A binder to this site on an S-protein homolog from Phaseoleae faces charged and nonpolar chemistry side by side. A short helix rich in charged residues runs into a loop where an aspartate neighbors a phenylalanine, and nearby strands mix leucines with polar groups. The problem is to cover the nonpolar surface without stripping water from charges that find no partner.

The target sequence is: MRIGKGAMSGIGRSVLLLLWFMLLSTCNALGPETTVTVTNSLEGGPLLFLHCKSKDNDLGVQDLRPNASFSWKFGVNFFATTLFHCSFQWERVIHKFVIYDAERDADFCTRCRWIVKHDGPCLILSERKTNCFDWKPNQ

The starting nanobody (VHH) sequence is: QLQLVESGGGLVQAGGSMRLSCAASGFSDNTAFGWHRQAPGKQRELVAKINYWGTKYDDSVKGRFTISRDNTKNTVYLQMNSLKVEDTAVYYCAASELTSRGIKDYWGQGTQVTVSS

Predicted complex (target, then binder):
């Protein structure tokens, strides 16, 4: 009773699942992984439309309700020139900011937590250290 | 009140070992630290760096030097083994902090390391 033909269908699915698990495992076993999180902390509670891109990735528009967050992960290697720039739009206001720059940020956080305020984005480095940036004029 | 004070330098024979210490008062846990050196007539160069996720070494010292950090003592160390005459230099502790204006660097006064043959 060699039911190899039914097993061929099951084998194909099992191989795909194993490859999927192996890809997840190798991602977890690779070197440092950076997470950027952006939280809508705008005063007055407007919706924030966030659109982040790098050279190779467009993360799409994210609709962030008050206190909602968007997170993404990426690898940073020795030659990393990784740079994510974002637009931040609420009501009739739009700003642009480089939310991640490996040259600026890679030595200081691997879980880079940003809160977005009316006057600018703030990077939370620790319980006692928060760096707030001003939005550029005429943005 | 941000200070970097190096200690532990001096004279050592080639093949010997030495540990440099850097007392780093006033810096946060998010500070990146490094050791640089400057030999006579040469430019200052990075020797080793320690940050949030690891360490990095100049190729000339890999396998011989180890940077480490003790956050409970606010001290950064450079363990130097298998010392060579060409390791003779003034060694500087450095710290970098990310501010809203960019990266700000701090330097110690330096400590002399002399390796004799």
């Amino acid at each position: 009773m060699r039911i190899g033909k039914g097993a061929m269908s099951g084998i194909g699915r099992s191989v795909l699942l194993l490859l999927w698990f192996m890809l997840l495992s190798t991602c977890n076993a690779l070197g440092p992984e950076t997470t950027v999180t952006v939280t809508n902390s705008l005063e007055g509670g407007p919706l924030l439309f966030l659109h982040c891109k790098s050279k190779d990735n467009d993360l799409g528009v994210q609709d962030l309700r008050p206190n909602a967050s968007f997170s993404w992960k990426f690898g940073v290697n020795f030659f990393a020139t990784t740079l994510f720039h974002c637009s931040f739009q609420w009501e009739r206001v739009i700003h642009k900011f480089v939310i991640y720059d490996a040259e600026r940020d890679a030595d200081f956080c691997t879980r880079c937590r940003w809160i977005v305020k009316h006057d600018g984005p703030c990077l939370i480095l620790s319980e006692r250290k928060t760096n707030c940036f001003d939005w550029k004029p005429n943005q | 009140q941000l200070q970097l004070v190096e200690s532990g330098g001096g004279l050592v024979q080639a093949g010997g070992s030495m540990r440099l210490s850097c007392a780093a008062s006033g810096f946060s846990d998010n500070t990146a630290f490094g050791w640089h050196r400057q030999a006579p007539g040469k430019q200052r160069e990075l020797v080793a760096k320690i940050n949030y996720w690891g360490t990095k070494y100049d190729d000339s010292v890999k396998g011989r030097f180890t940077i480490s950090r003790d956050n409970t003592k606010n001290t950064v160390y450079l363990q130097m083994n298998s010392l060579k005459v060409e390791d003779t230099a003034v060694y500087y502790c450095a710290a970098s902090e990310l501010t809203s204006r960019g990266i700000k660097d701090y330097w110690g006064q330096g400590t002399q390391v002399t390796v004799s043959s």

All structures and binding changes described here are computational predictions, unconfirmed by experiment. Numbering is sequential along each chain and follows no antibody scheme. Each design makes one or more swaps in the incumbent, the best-ranked binder so far.

In the starting complex, binder A32, K49 and N51 gather around target D107, while S96, L98 and I103 of CDR3 cover target F108. Binder Y52 and W53 reach target T110, and binder N30 hydrogen-bonds to the backbone of target L125.

The first design, S96I/T99S in CDR3, is predicted to bind worse. In the incumbent, S96 rests against target F108 and T99 grazes target N131 and F133. The variant cannot be placed reliably on the target, so its contacts are unknown, and either swap could be responsible.

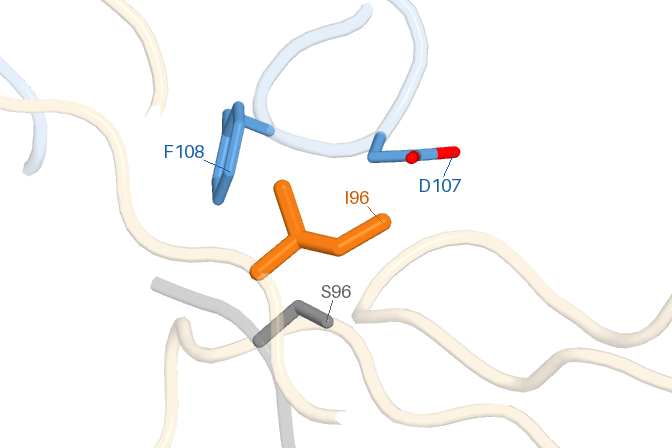
Binder S96I beside target D107 and F108, with the old side chain gray, the new one orange and target residues blue. These views use one predicted model apiece and draw its polar contacts as dashes; the text follows the consensus of the predictions, so the two can differ.

With N30F/W53H, predicted binding is reduced. Phenylalanine in CDR1 cannot reproduce the asparagine's hydrogen bond to the target L125 backbone, and histidine in CDR2 offers less surface than the tryptophan lying against target P32, A106 and T110. Either might matter, but the swaps are not separated and the variant's binding geometry is uncertain.

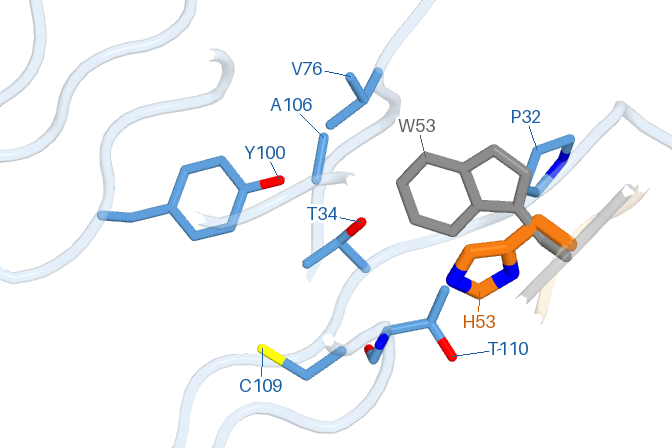
Binder W53H, laid onto the earlier design's pose, near target P32, A106 and T110.

S96G alone gives a predicted loss. Glycine removes the side chain that meets target F108 and may also make CDR3 more flexible. No dependable model of the complex is available to distinguish these explanations.

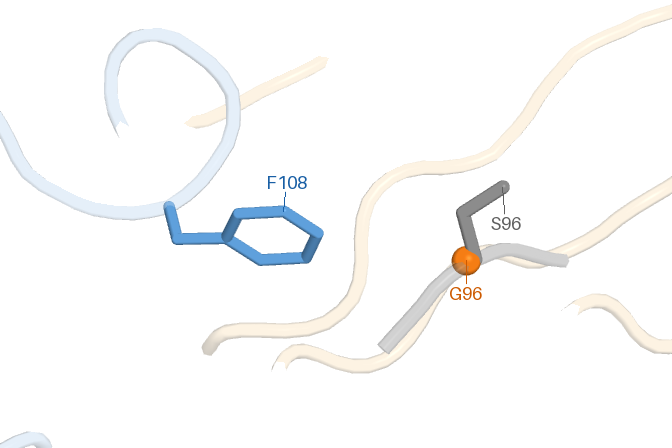
Binder S96G beside target F108.

Y52V in CDR2 gives a large predicted gain and becomes the incumbent. Tyrosine hydrogen-bonds to target T110, whereas valine nestles against the whole loop segment of target D107, F108, C109 and T110. Binder N30 gains a hydrogen bond to the target F108 backbone, although binder K49 loses its salt bridge to target D107. The close fit of a compact, branched side chain apparently outweighs the lost polar contacts.

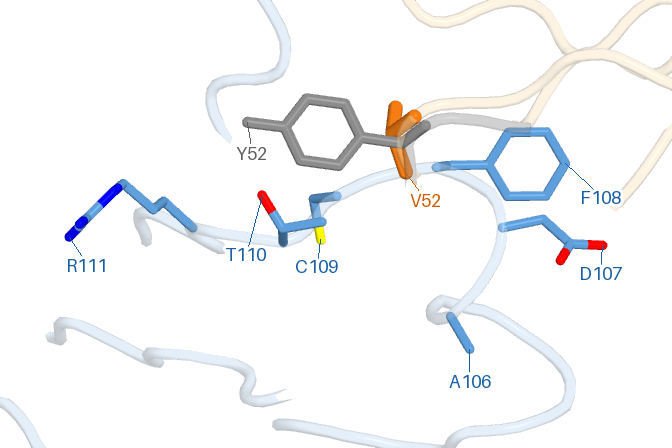
Binder Y52V with the target segment from A106 to R111.

The L98I design is predicted to bind far worse. In CDR3, leucine lies against target R104 and F108 while its backbone hydrogen-bonds to target K129 and N131, linking helix, loop and strand. Isoleucine is the same size but branches closer to the backbone, which may disturb this arrangement, although the variant yields no reliable complex to inspect.

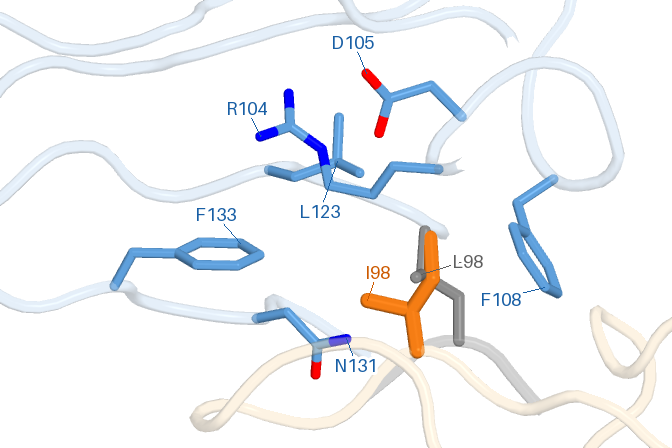
Binder L98I among target R104, F108, L123, N131 and F133.

V52L/S96D brings a large predicted loss. Leucine lengthens the side chain fitted to the target loop, and aspartate puts a charge where serine meets the nonpolar ring of target F108. Crowding and the cost of burying a charge are both plausible, but the variant's placement is uncertain and neither swap is isolated.

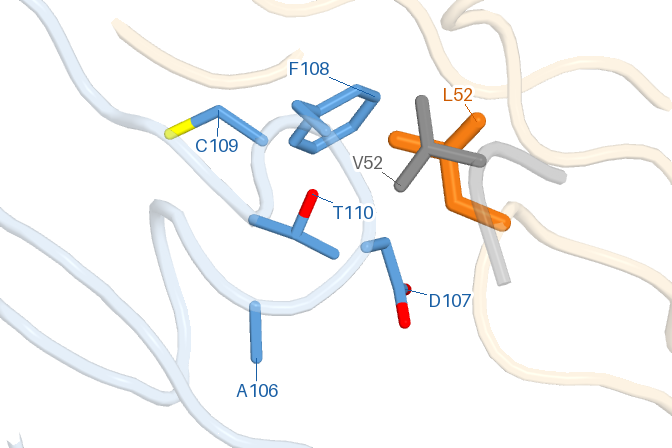
Binder V52L beside target D107, F108, C109 and T110.

Predicted binding is improved by S96Y/I103V, and both CDR3 swaps are carried forward. Valine keeps isoleucine's contacts with target R104 and F108, while tyrosine, despite its size, only brushes F108. Binder A32 and K49 return to target D107, restoring the salt bridge, but hydrogen bonds from binder N30 to target F108 and from binder L98 to target N131 disappear. The benefit may therefore be indirect, and it cannot be assigned to either swap.

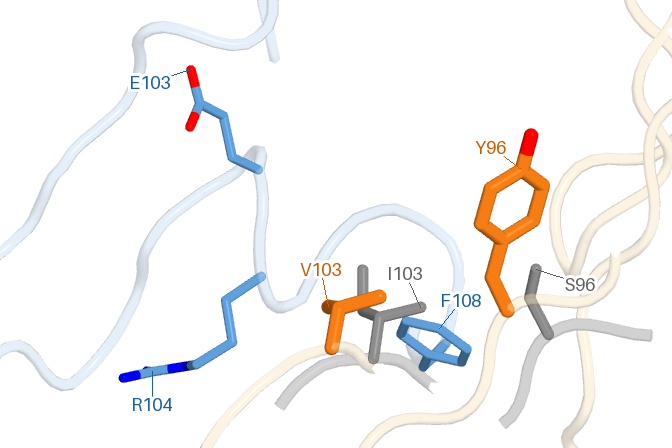
Binder S96Y/I103V with target E103, R104 and F108.

S100W leaves predicted binding essentially unchanged, and the incumbent stays. This CDR3 position hydrogen-bonds to target N131 through its backbone with either residue, which probably explains why the side chain matters little. The indole adds no contact, and binder K49 no longer lies as closely against target D107.

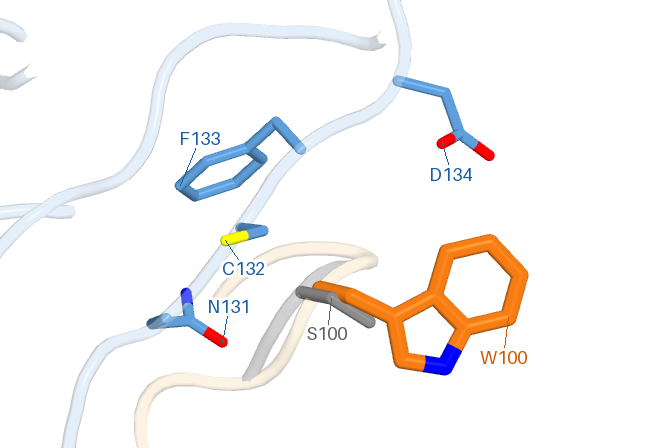
Binder S100W alongside target N131, C132, F133 and D134.

W53S is predicted to bind better and is retained. Tryptophan contacts target P32, E33 and T110 and hydrogen-bonds to the A106 backbone, whereas serine only skims A106 and T110. Binder V52 also loses its contact with target T110. The contacts do not explain the gain, although the bulky ring may carry a steric or desolvation cost.

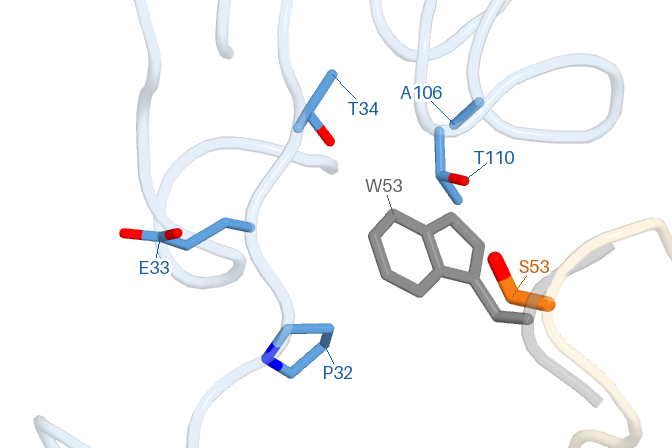
Binder W53S near target P32, E33, A106 and T110.

E97T in CDR3 makes no appreciable difference to predicted binding and is not kept. Glutamate forms a salt bridge with target K129, while threonine makes only glancing contact with target F108. That bridge seems to contribute little, as is common when water competes for both charges.

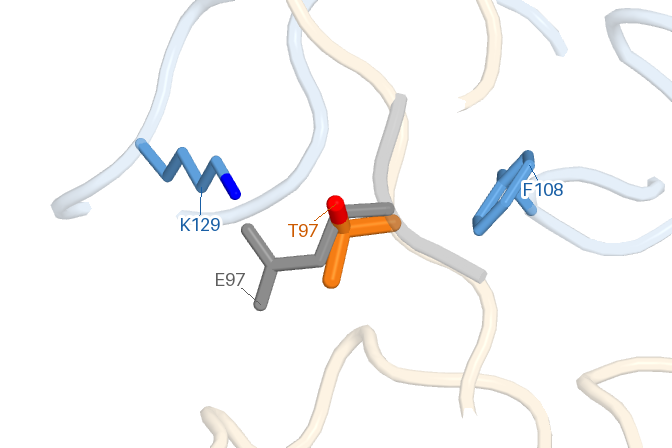
Binder E97T with target F108 and K129.

S28D/V103R produces a predicted gain and becomes the incumbent. In CDR1, aspartate turns a marginal contact with target K129 into a salt bridge, as binder E97 loses its own. In CDR3, arginine gives up valine's contact with target F108 but stays against target R104, hydrogen-bonds to the target E103 backbone and pairs with target D107. Binder Y96 settles onto target F108, and binder A32 leaves target D107. Both new charges complement the target, though their separate contributions are unknown.

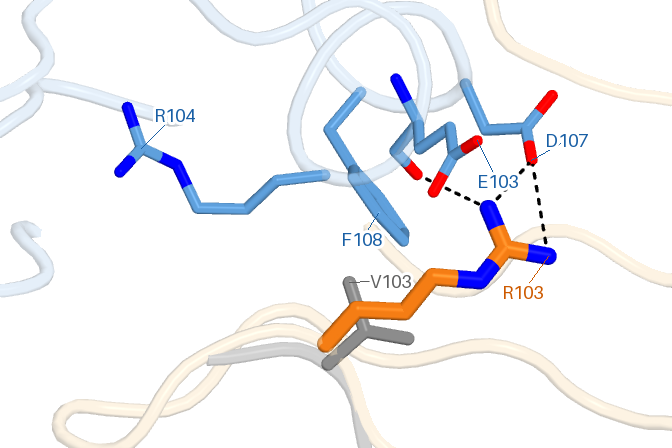
Binder V103R among target E103, R104, D107 and F108.

Predicted binding is reduced with N51S in CDR2. Serine, like asparagine, touches and hydrogen-bonds to target D107, so the local contacts do not explain the result. Elsewhere, backbone hydrogen bonds are lost from binder V52 to target D107 and from binder T99 and S100 to target N131. New contacts by binder A32, S53 and L98 apparently fail to compensate.

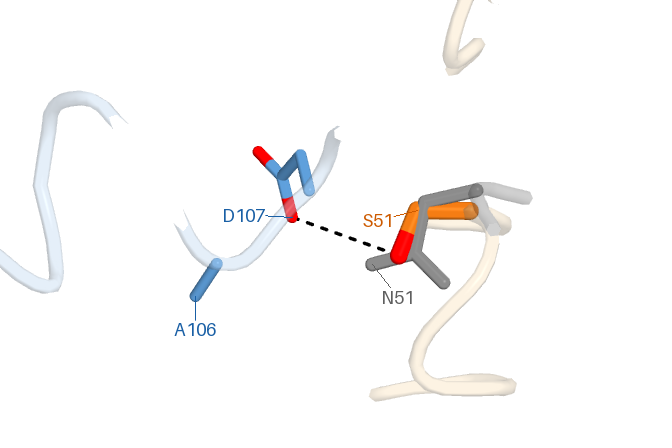
Binder N51S beside target A106 and D107.

The V52K design is predicted to bind worse. Valine lies against target D107, F108 and C109 and shares a main-chain hydrogen bond with D107. Lysine instead bonds to the target L125 backbone, and binder N51 trades its existing contacts with target D107 for a bond to that residue's backbone. A long, charged side chain seems a poor replacement for compact packing here.

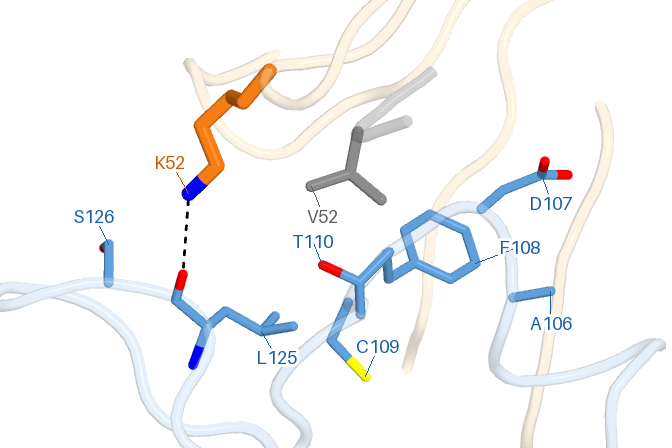
Binder V52K with target D107, F108, C109 and L125.

With E97Y, predicted binding is about unchanged, so glutamate remains. Both residues have only marginal contact with target F108, and tyrosine also grazes target K129. Binder L98 gains contacts with target L125 and K129, and binder R103 with target F108, without evident benefit. As with threonine, the result suggests a tolerant position.

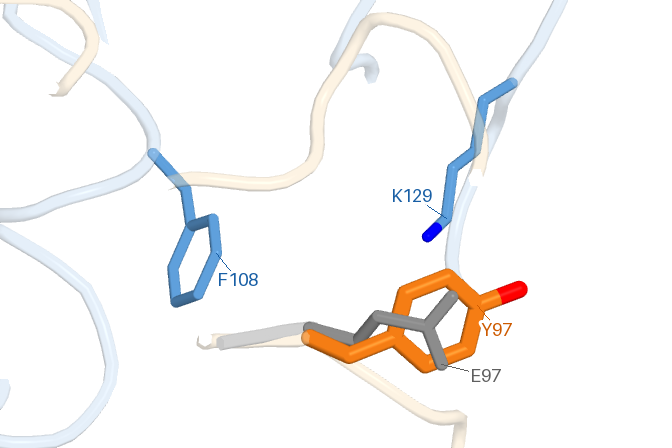
Binder E97Y near target F108 and K129.

V52A/L98V greatly reduces predicted binding. Alanine keeps the main-chain bond to target D107 and still meets F108, but no longer packs against D107 or C109. Valine at binder position 98 keeps target F108 and gains target L125 and a backbone hydrogen bond to N131, but loses target R104. Shortening both side chains probably leaves the interface underfilled, though the share of each is unresolved.

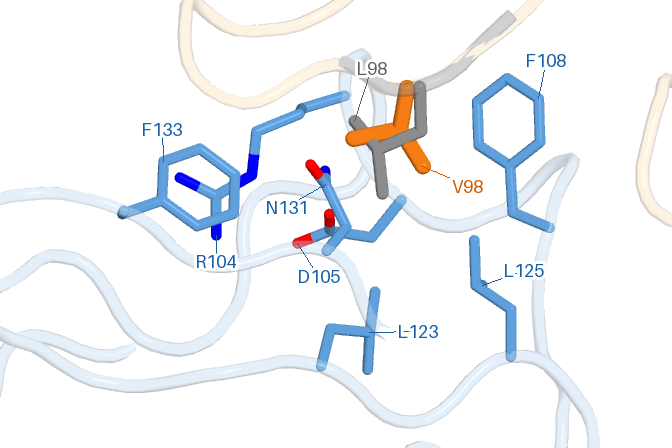
Binder L98V among target R104, F108, L125 and N131.

V52Y/E97W results in a predicted loss. Tyrosine spans target D107 to T110 and hydrogen-bonds to C109 and T110, but lacks valine's main-chain bond to D107. Tryptophan only skirts target F108 and K129. Among other shifts, binder Y96 loses its packing against target F108, and binder S100 exchanges target N131 for D134. The earlier single swaps make tyrosine the likelier cause, despite its added hydrogen bonds.

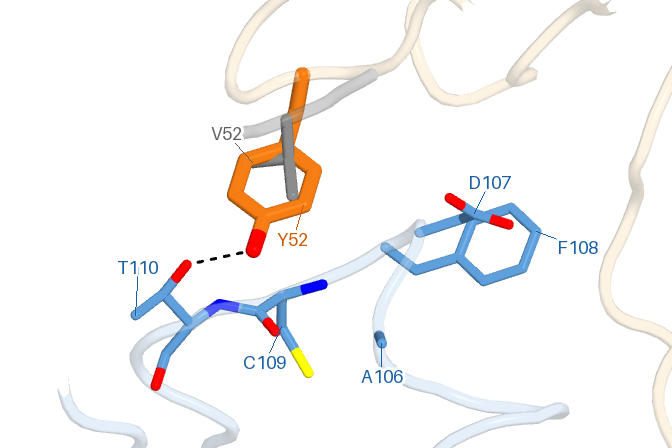
Binder V52Y beside the target segment from A106 to T110.

N51I is predicted to bind about as well as the incumbent and is not adopted. Isoleucine stays against target D107 but cannot form asparagine's hydrogen bond. Since serine keeps such a bond and fares worse, filling this space may matter more than the bond itself.

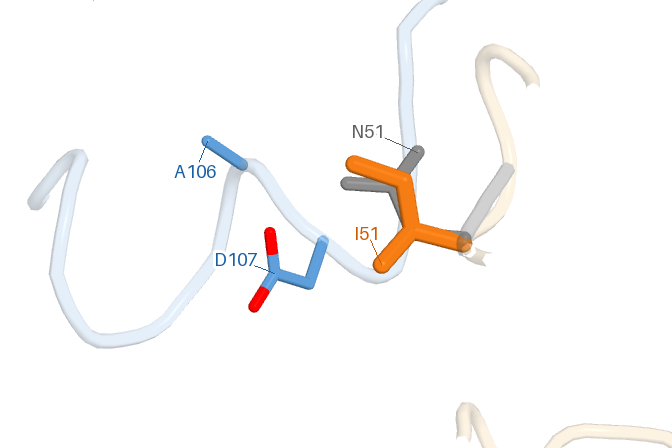
Binder N51I beside target A106 and D107.

The best-ranked design in the series carries S28D/Y52V/W53S/S96Y/I103R relative to the start. It is predicted to bind far better than the starting nanobody, and its interface is modelled with confidence.

Its sequence is: QLQLVESGGGLVQAGGSMRLSCAASGFDDNTAFGWHRQAPGKQRELVAKINVSGTKYDDSVKGRFTISRDNTKNTVYLQMNSLKVEDTAVYYCAAYELTSRGRKDYWGQGTQVTVSS

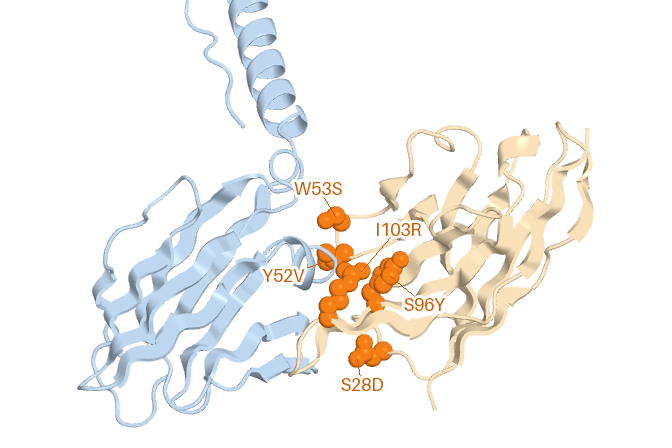
The whole final complex, with the target pale blue, the binder pale orange and side chains that differ from the start as orange spheres.

The predictions favor a binder that covers target F108 with closely fitted side chains and supplies partners for the neighboring D107. The clearest preferences are valine at binder position 52, against the target loop, and leucine at 98, against target R104 and F108. Binder K49 and R103 provide positive charge for target D107, binder D28 pairs with target K129, and binder Y96 adds cover for target F108, although the support for D28, Y96 and R103 comes only from paired swaps. Binder position 51 suits a medium-sized residue such as asparagine or isoleucine, and 53 prefers serine to tryptophan. Binder positions 99 and 100 hold target N131 through their backbones, and the side chains at 97 and 100 tolerate the single swaps tried.

The predictions disfavor lysine or tyrosine at binder position 52, isoleucine at 98, serine at 51 and glycine at 96. Paired swaps also cast doubt on leucine or alanine at 52, valine at 98, and isoleucine or aspartate at 96. Overall, they favor precise shape at the center of the site and complementary charge around it over added bulk or extra hydrogen bonds alone.